The target here is the phosphopantetheine attachment site from a Selenomonadaceae bacterium, possibly one domain of a longer protein. Domains like this carry a phosphopantetheine arm that holds intermediates during biosynthesis. The binder was an antibody Fv, one heavy and one light variable domain. Nobody made or tested any of these binders: the structures were computed, and every statement about binding is a prediction.

Target: MDSYKEKVKELIHDIEEYEDFEDDTDLLQKGIMKSLCFMYVVTELEHEYGFTFPEDELDIKNFDTVEHIAKLVKSLVDSK

Starting design, heavy then light: VH: EVQLQQSGPELVKPGASVKMSCKASGYTFTSYVMHWVKQKPGQGLEWIGYINPYNGDTKYNEKFKGKATLTSDKSSSTAYMELSSLTSEDSAVYYCARLARKEYWGQGTLVTVSA VL: DIVMTQSPATLSVTPGDRVSLSCRASQSILLLLHWYRQKSHESPRLLIKYASFLESGIPSRFSGSGSGSDFTLSINSVEPEDVGVYYCQNYKIKSITFGSGTKLEIK

Numbers run sequentially along each chain as shown, so they won't match the usual antibody schemes.

In the starting model, the heavy chain sat across one end of the target, with its third loop reaching the helical residues Lys7, Glu10, Leu11 and Asp14. Heavy Arg101 was the busiest residue there, forming salt bridges with Glu10 and Asp14 while sitting close to the like-charged Lys7. Heavy Val33, Tyr50 and Asn52 held the stretch from Glu48 to Gly50 through hydrogen bonds to its backbone. The light chain covered the neighboring helix, where light Tyr50 and Tyr91 packed on Thr43 and both hydrogen-bonded to Glu44. Light Leu31 and Leu32 lay against Met39.

Each trial below applied its mutations to the best design so far, which I'll call the reference.

### Trial 1: heavy Glu103 and light Lys94

The mutations were heavy Glu103 to Asn and light Lys94 to Thr. Glu103 had no lasting contact with the target, while Lys94, in the third light-chain loop, packed on the target's Thr52.

Within the binder, the combined change was predicted to increase its affinity for the target, so both mutations were carried into the reference. The contacts don't explain why. Asn103 still touched nothing steadily, and Thr94 packed on Thr52 just as the lysine had.

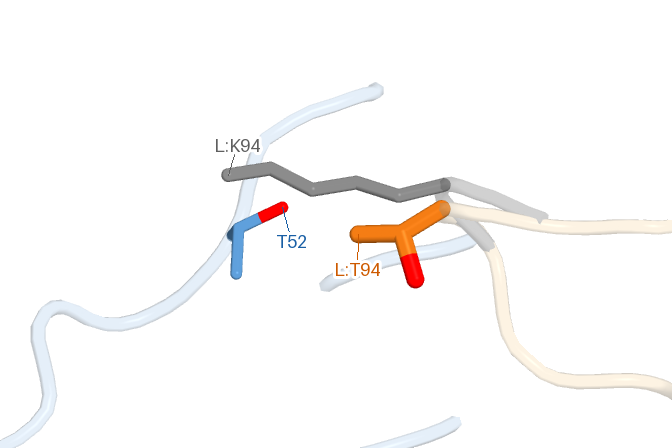
Close-up of light Lys94 to Thr beside the target's Thr52, with the old side chain in gray, the new one in orange and the target in blue. These views use one predicted model apiece and draw its polar contacts as dashes; the discussion ignores those that don't recur across predictions.

### Trial 2: heavy Arg101 and light Leu31

Heavy Arg101 to Asn was tried with light Leu31 to Phe. Arg101 made the two salt bridges described above, packed on Leu11 and hydrogen-bonded to Glu44 through its own backbone. Leu31 packed on Met39.

Binding outlook for the pair: likely negative, and by a wide predicted margin. The reference stayed as it was. Asn101 kept the backbone hydrogen bond to Glu44 and gained side-chain hydrogen bonds to Asp14 and Tyr40, but it no longer engaged Glu10 or Leu11. Phe31 still packed on Met39, though light Leu32 and Tyr50 both came away from that residue. A likely reason is the loss of positive charge facing two acids, but the light-chain mutation may have contributed.

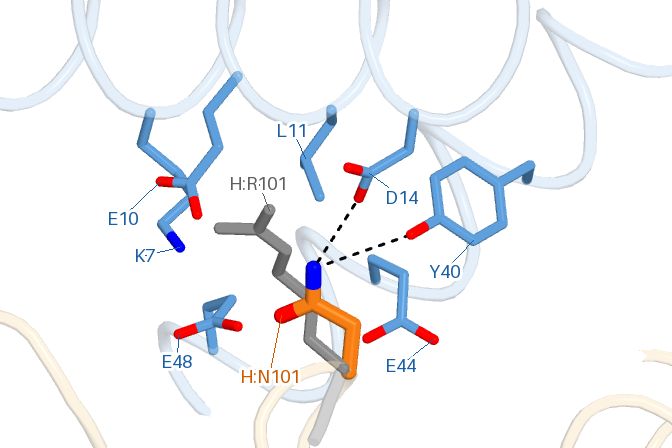
Close-up of heavy Arg101 to Asn with the target's Lys7, Glu10, Leu11, Asp14, Tyr40, Glu44 and Glu48.

### Trial 3: heavy Tyr32 and Tyr54

This trial joined heavy Tyr32 to Asn with heavy Tyr54 to Gln. Tyr32, in the first heavy-chain loop, hydrogen-bonded to Lys7 and packed on Glu48. Tyr54, in the second loop, had no steady contact in the reference.

Scoring the pair suggested essentially unchanged predicted binding, and the reference was kept. Asn32 only grazed Glu48, and Gln54 only grazed Tyr4. Since real contacts at position 32 disappeared at little predicted cost, they probably contributed modestly in this version of the design, unless the Tyr54 mutation offset their loss.

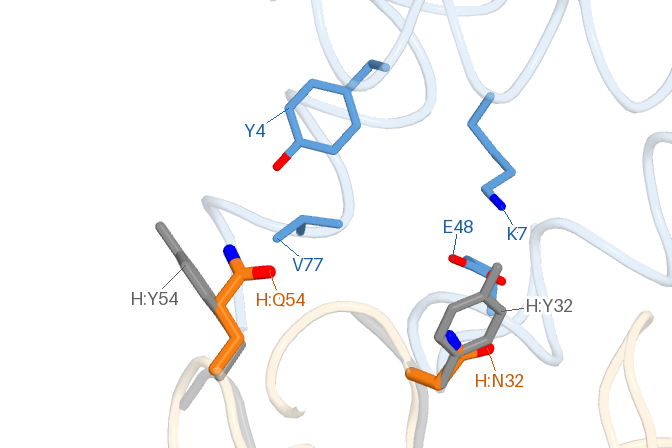
Close-up of heavy Tyr32 to Asn and heavy Tyr54 to Gln with the target's Tyr4, Lys7, Glu48 and Val77.

### Trial 4: heavy Tyr50 and light Leu31

Next came heavy Tyr50 to Asn and light Leu31 to Pro. The side chain of Tyr50 hydrogen-bonded to the backbone of Gly50 and packed on that same glycine. Leu31 again packed on Met39.

Heavy Tyr50 to Asn with light Leu31 to Pro: a worse binder, by prediction. The reference didn't change. Asn50 made no steady contact, and Pro31 hardly met Met39. The likeliest reading is that asparagine was too small to replace the tyrosine's reach and packing, though the proline could share the blame.

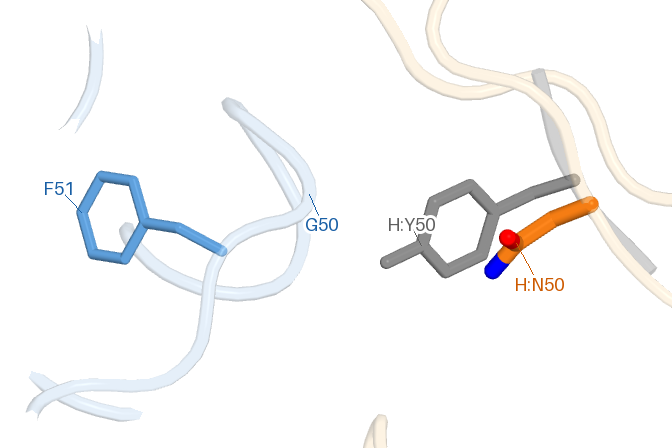
Close-up of heavy Tyr50 to Asn with the target's Gly50 and Phe51.

### Trial 5: heavy Arg101 and light Leu31

Heavy Arg101 to Ile was paired with light Leu31 to Asn. The arginine still had its salt bridges to Glu10 and Asp14, and the leucine its packing on Met39.

Against the target, this pair made for a worse predicted binder, and the reference stayed put. Ile101 kept the backbone hydrogen bond to Glu44 and packed on that residue, but lost Glu10, Leu11 and Asp14. Asn31 had no steady contact. Heavy Arg98 picked up a salt bridge with Glu48, evidently without making up the difference. An uncharged, greasy side chain probably suited the acidic spot poorly.

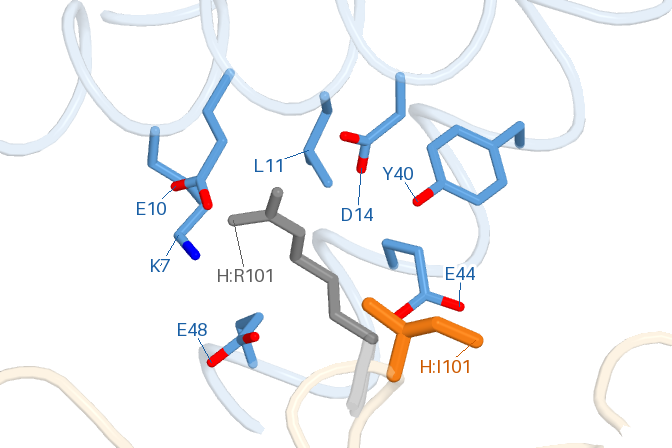
Close-up of heavy Arg101 to Ile with the target's Lys7, Glu10, Leu11, Asp14, Tyr40, Glu44 and Glu48.

### Trial 6: heavy Tyr54 and light Thr94

Here heavy Tyr54 to Lys accompanied light Thr94 to Lys, the latter restoring the starting residue. Tyr54 had no steady contact, and Thr94 packed on Thr52.

Within the binder, this double change was predicted to decrease its affinity for the target, so neither lysine was kept. The contacts don't account for that. Lys54 gained a hydrogen bond to Tyr4, and Lys94 packed on both Phe51 and Thr52. It's a useful reminder that more listed contacts don't guarantee a better prediction.

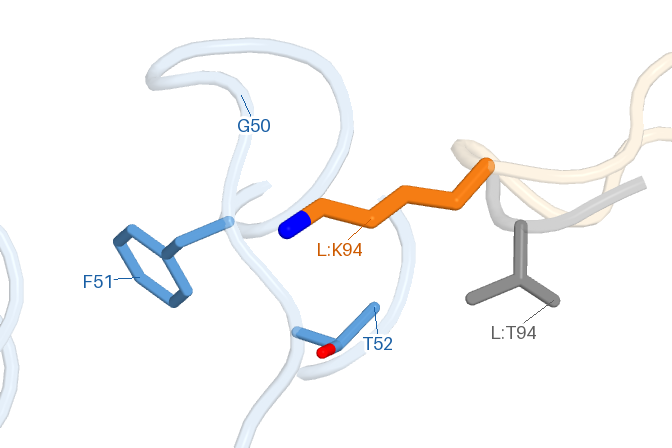
Close-up of light Thr94 to Lys with the target's Gly50, Phe51 and Thr52.

### Trial 7: heavy Asn55 and Arg101

Heavy Asn55 to Asp was combined with heavy Arg101 to Ile. Asn55, in the second heavy-chain loop, only brushed Lys80, whereas Arg101 held its usual acidic partners.

Binding outlook for the pair: likely negative, so the reference was unchanged. Asp55 came no closer to Lys80 in any meaningful way. Ile101 again kept only Glu44, by a backbone hydrogen bond and packing. Heavy Lys102 now formed a salt bridge with Glu10, but that didn't rescue the prediction. The result fits the earlier inference that isoleucine was a poor match for the acids, although Asp55 came along too.

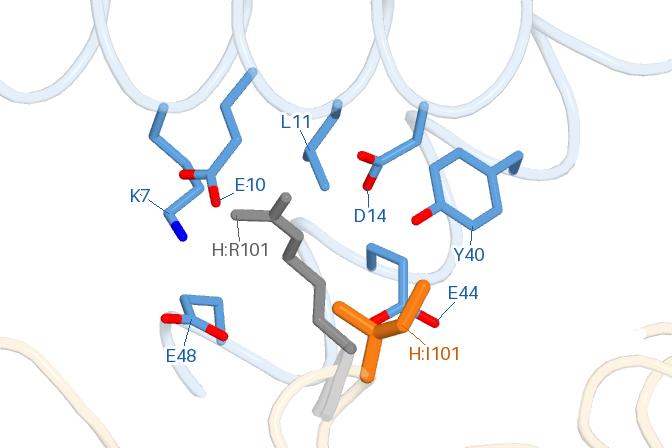
Close-up of heavy Arg101 to Ile, as modelled in this trial, with the target's Lys7, Glu10, Leu11, Asp14, Tyr40, Glu44 and Glu48.

### Trial 8: heavy Tyr32 and light Ile96

The mutations were heavy Tyr32 to Leu and light Ile96 to Leu. Tyr32 hydrogen-bonded to Lys7 and packed on Glu48, and Ile96 packed on His47.

Scoring this pair suggested roughly unchanged predicted binding, and the reference stayed in place. Leu32 gave up the hydrogen bond but still packed on Glu48, while Leu96 still packed on His47. Keeping the packing at both positions may be why little changed.

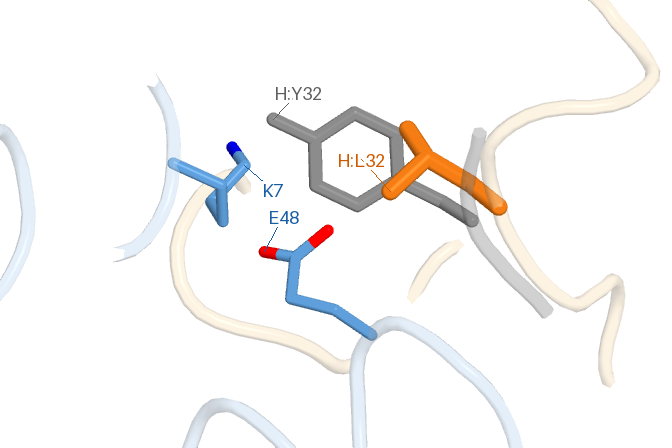
Close-up of heavy Tyr32 to Leu with the target's Lys7 and Glu48.

### Trial 9: heavy Ser31 and light Tyr91

Heavy Ser31 to Arg was tried with light Tyr91 to Ser. Ser31 merely skimmed Glu48. Tyr91 was far more involved: it packed on Thr43, Glu44 and His47, hydrogen-bonded to Glu44 and made a backbone hydrogen bond to His47.

Heavy Ser31 to Arg with light Tyr91 to Ser: a far worse binder, by prediction. The reference was retained. The model didn't settle on a trustworthy arrangement, so there are no new contacts to interpret. Serine is much smaller than tyrosine and has no ring, which plausibly hurt, but the new arginine can't be ruled out as a cause.

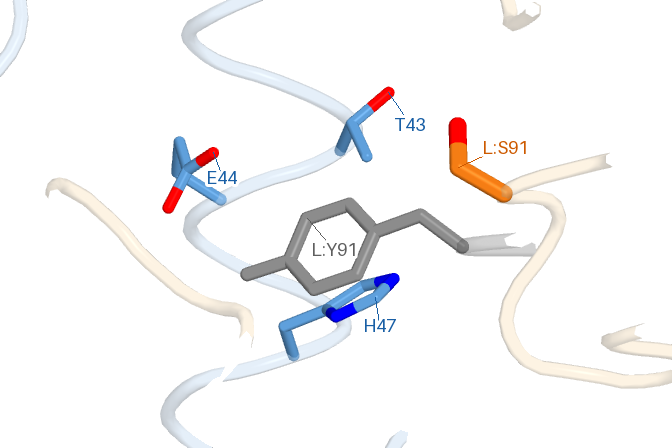
Close-up of light Tyr91 to Ser with the target's Thr43, Glu44 and His47.

### Trial 10: light Leu32, Ile93 and Thr94

Three light-chain mutations went in together: Leu32 to Met, Ile93 to Asp and Thr94 to Asn. Leu32 packed on Met39 and Thr43, Ile93 on Glu46 and His47, and Thr94 on Thr52.

Against the target, the trio made for a better predicted binder, and all three became part of the reference. Met32 kept Met39, while Asp93 pulled back to a faint touch on His47. The clearest gain was at Asn94, whose side chain hydrogen-bonded to the backbone of both Glu46 and Phe51. That polar side chain is a likely contributor, but nothing separated it from the other two.

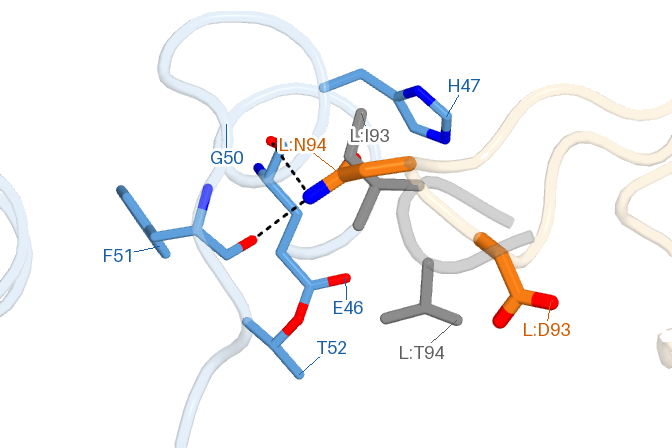
Close-up of light Thr94 to Asn and light Ile93 to Asp, the old binder laid onto the new pose, with the target's Glu46, His47, Gly50, Phe51 and Thr52.

### Trial 11: light Tyr50 and Ile96

Light Tyr50 to Phe was joined by light Ile96 to Val. Tyr50 packed on Met39, Tyr40 and Thr43 and hydrogen-bonded to Glu44. Ile96 now had only a marginal touch on His47.

Within the binder, this pair was predicted to decrease its affinity for the target, and the reference held. Phe50 kept all three packing contacts but lost the hydrogen bond to Glu44, and Val96 touched nothing steadily. The missing hydroxyl is the likelier culprit, since Ile96 had little contact to lose.

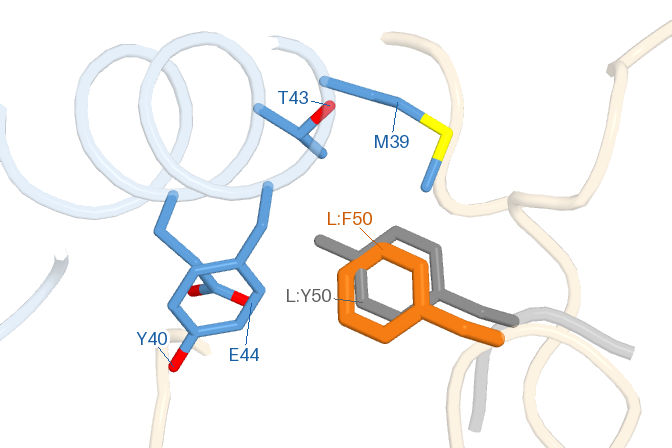
Close-up of light Tyr50 to Phe with the target's Met39, Tyr40, Thr43 and Glu44.

### Trial 12: heavy Phe29 and Arg101

Heavy Phe29 to Ser was combined with heavy Arg101 to Asn, the latter now in a changed background. Phe29 had no steady contact. Arg101 still bridged Glu10 and Asp14, near Lys7.

Binding outlook for the pair: likely positive, so both mutations joined the reference. Unlike in trial 2, Asn101 hydrogen-bonded to Lys7, Glu10 and Asp14, packed on Leu11 and Glu44, and kept its backbone hydrogen bond to Glu44. Nearby, heavy Ser31 gained a hydrogen bond to Tyr4. A neutral polar side chain could serve both the acids and Lys7 without repelling the lysine, which may have helped. Ser29 could also have mattered, and the contrast with trial 2 shows how much partners and background count.

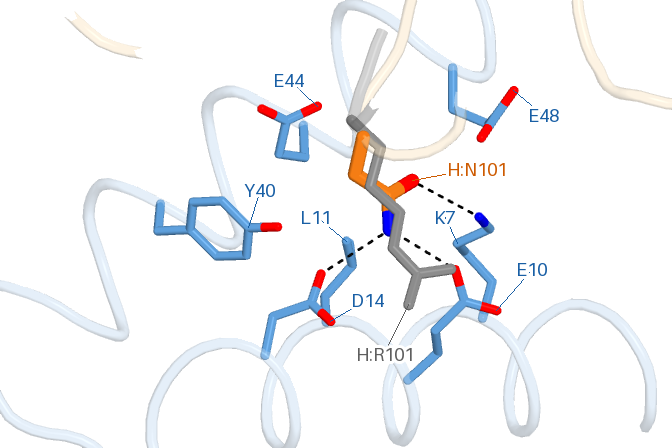
Close-up of heavy Arg101 to Asn, as modelled in this trial, with the target's Lys7, Glu10, Leu11, Asp14, Tyr40, Glu44 and Glu48.

### Trial 13: light Tyr91 and Ile96

Light Tyr91 to His was tried with light Ile96 to Leu. Tyr91 had its full set of contacts with Thr43, Glu44 and His47, while Ile96 barely reached His47.

Scoring this pair suggested poorer predicted binding, and the reference was unchanged. His91 kept both hydrogen bonds and the packing on His47, but no longer packed on Thr43 or Glu44. Leu96 had no steady contact. The smaller ring probably covered less of the helix than tyrosine did.

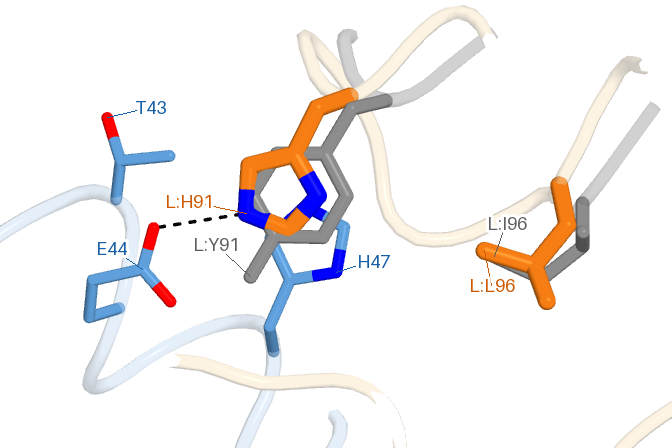
Close-up of light Tyr91 to His and light Ile96 to Leu with the target's Thr43, Glu44 and His47.

### Trial 14: heavy Tyr54 and Ala100

This one paired heavy Tyr54 to Thr with heavy Ala100 to Pro. Tyr54 now packed on Val77 and hydrogen-bonded to Asp78. Ala100, in the third loop, packed on His47 and Glu48.

Heavy Tyr54 to Thr with heavy Ala100 to Pro: a far worse binder, by prediction, leaving the reference alone. No dependable pose emerged, so the contacts can't explain the drop. Proline's rigid backbone may have disturbed the loop, while threonine gave up the tyrosine's ring; the two effects weren't separated.

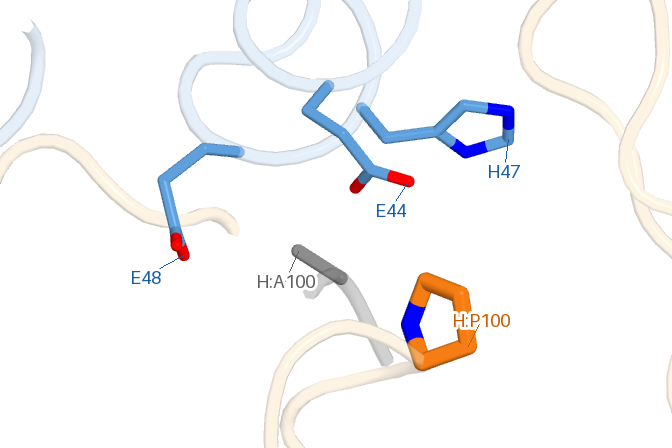
Close-up of heavy Ala100 to Pro, the variant laid onto the earlier design's pose, with the target's Glu44, His47 and Glu48.

### Trial 15: heavy Tyr32, Asn52 and Lys102

Three heavy-chain mutations were made: Tyr32 to Lys, Asn52 to Ser and Lys102 to Asp. Tyr32 packed on Lys7, Glu48 and Tyr49. The side chain of Asn52 hydrogen-bonded to the backbone of Tyr49, and Lys102 packed on Glu10.

Against the target, the trio made for a far worse predicted binder, and the reference stayed. Lys32 formed a salt bridge with Glu48 but sat near the like-charged Lys7. Ser52 lost its hydrogen bond, and Asp102 ended up close to Glu48, another acid. Unfavorable charge placement is a reasonable suspect, though no single mutation can be blamed.

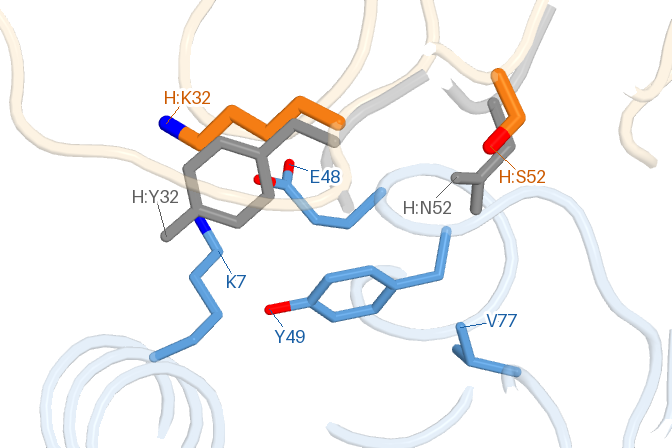
Close-up of heavy Tyr32 to Lys and heavy Asn52 to Ser with the target's Lys7, Glu48, Tyr49 and Val77.

### Trial 16: heavy Tyr50 and Asp57

Finally, heavy Tyr50 to Glu was combined with heavy Asp57 to Glu. Tyr50 still hydrogen-bonded to the backbone of Gly50 and packed there, while Asp57 packed on Lys80 and formed a salt bridge with it.

Within the binder, this pair was predicted to decrease its affinity for the target sharply, so the reference was kept. The model gave no reliable pose to read. Glu57 preserved the charge, so losing the aromatic ring at position 50 looks the likelier problem, but that remains an inference.

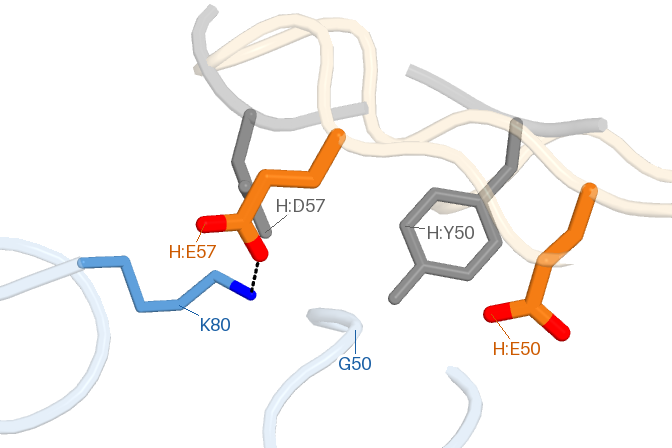
Close-up of heavy Asp57 to Glu and heavy Tyr50 to Glu with the target's Gly50 and Lys80.

### Where it ended up

The best design was the one from trial 12, carrying the mutations from trials 1, 10 and 12. It was predicted to bind far better than the start.

Final design, heavy then light: VH: EVQLQQSGPELVKPGASVKMSCKASGYTSTSYVMHWVKQKPGQGLEWIGYINPYNGDTKYNEKFKGKATLTSDKSSSTAYMELSSLTSEDSAVYYCARLANKNYWGQGTLVTVSA VL: DIVMTQSPATLSVTPGDRVSLSCRASQSILLMLHWYRQKSHESPRLLIKYASFLESGIPSRFSGSGSGSDFTLSINSVEPEDVGVYYCQNYKDNSITFGSGTKLEIK

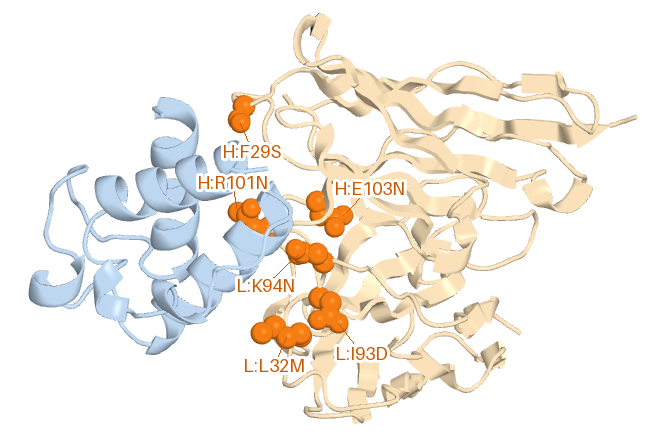
The whole final complex, with the target in pale blue, the binder in pale orange and the side chains that differ from the start as orange spheres.

### What this target wanted from a binder

On the light chain, the predictions favored tyrosine at 50 and 91, where a ring could pack on the helix around Thr43 while a hydrogen bond reached Glu44. Every replacement tried there fared worse, though always with a companion mutation. At light 94, a small polar residue looked best: threonine and then asparagine arrived in improved designs, while the return to lysine came in a worse one.

On the heavy chain, Tyr50 looked important for meeting Gly50, since both asparagine and glutamate appeared in losing pairs. Position 101 wanted a side chain able to engage Glu10 and Asp14. Arginine did so, and asparagine did too in the later background, but isoleucine failed in both pairs. Position 32 was more forgiving: asparagine and leucine were roughly neutral early on, whereas lysine belonged to a losing trio.

The predictions also favored keeping Asn52 for Tyr49's backbone and Asp57 for Lys80, with less certainty because each was changed only once, in company. I'd be wary of proline at heavy 100, and of adding acids near Glu48 or lysines near Lys7. Above all, judge a mutation in its current background: heavy Arg101 to Asn sat in both a far worse design and the best one.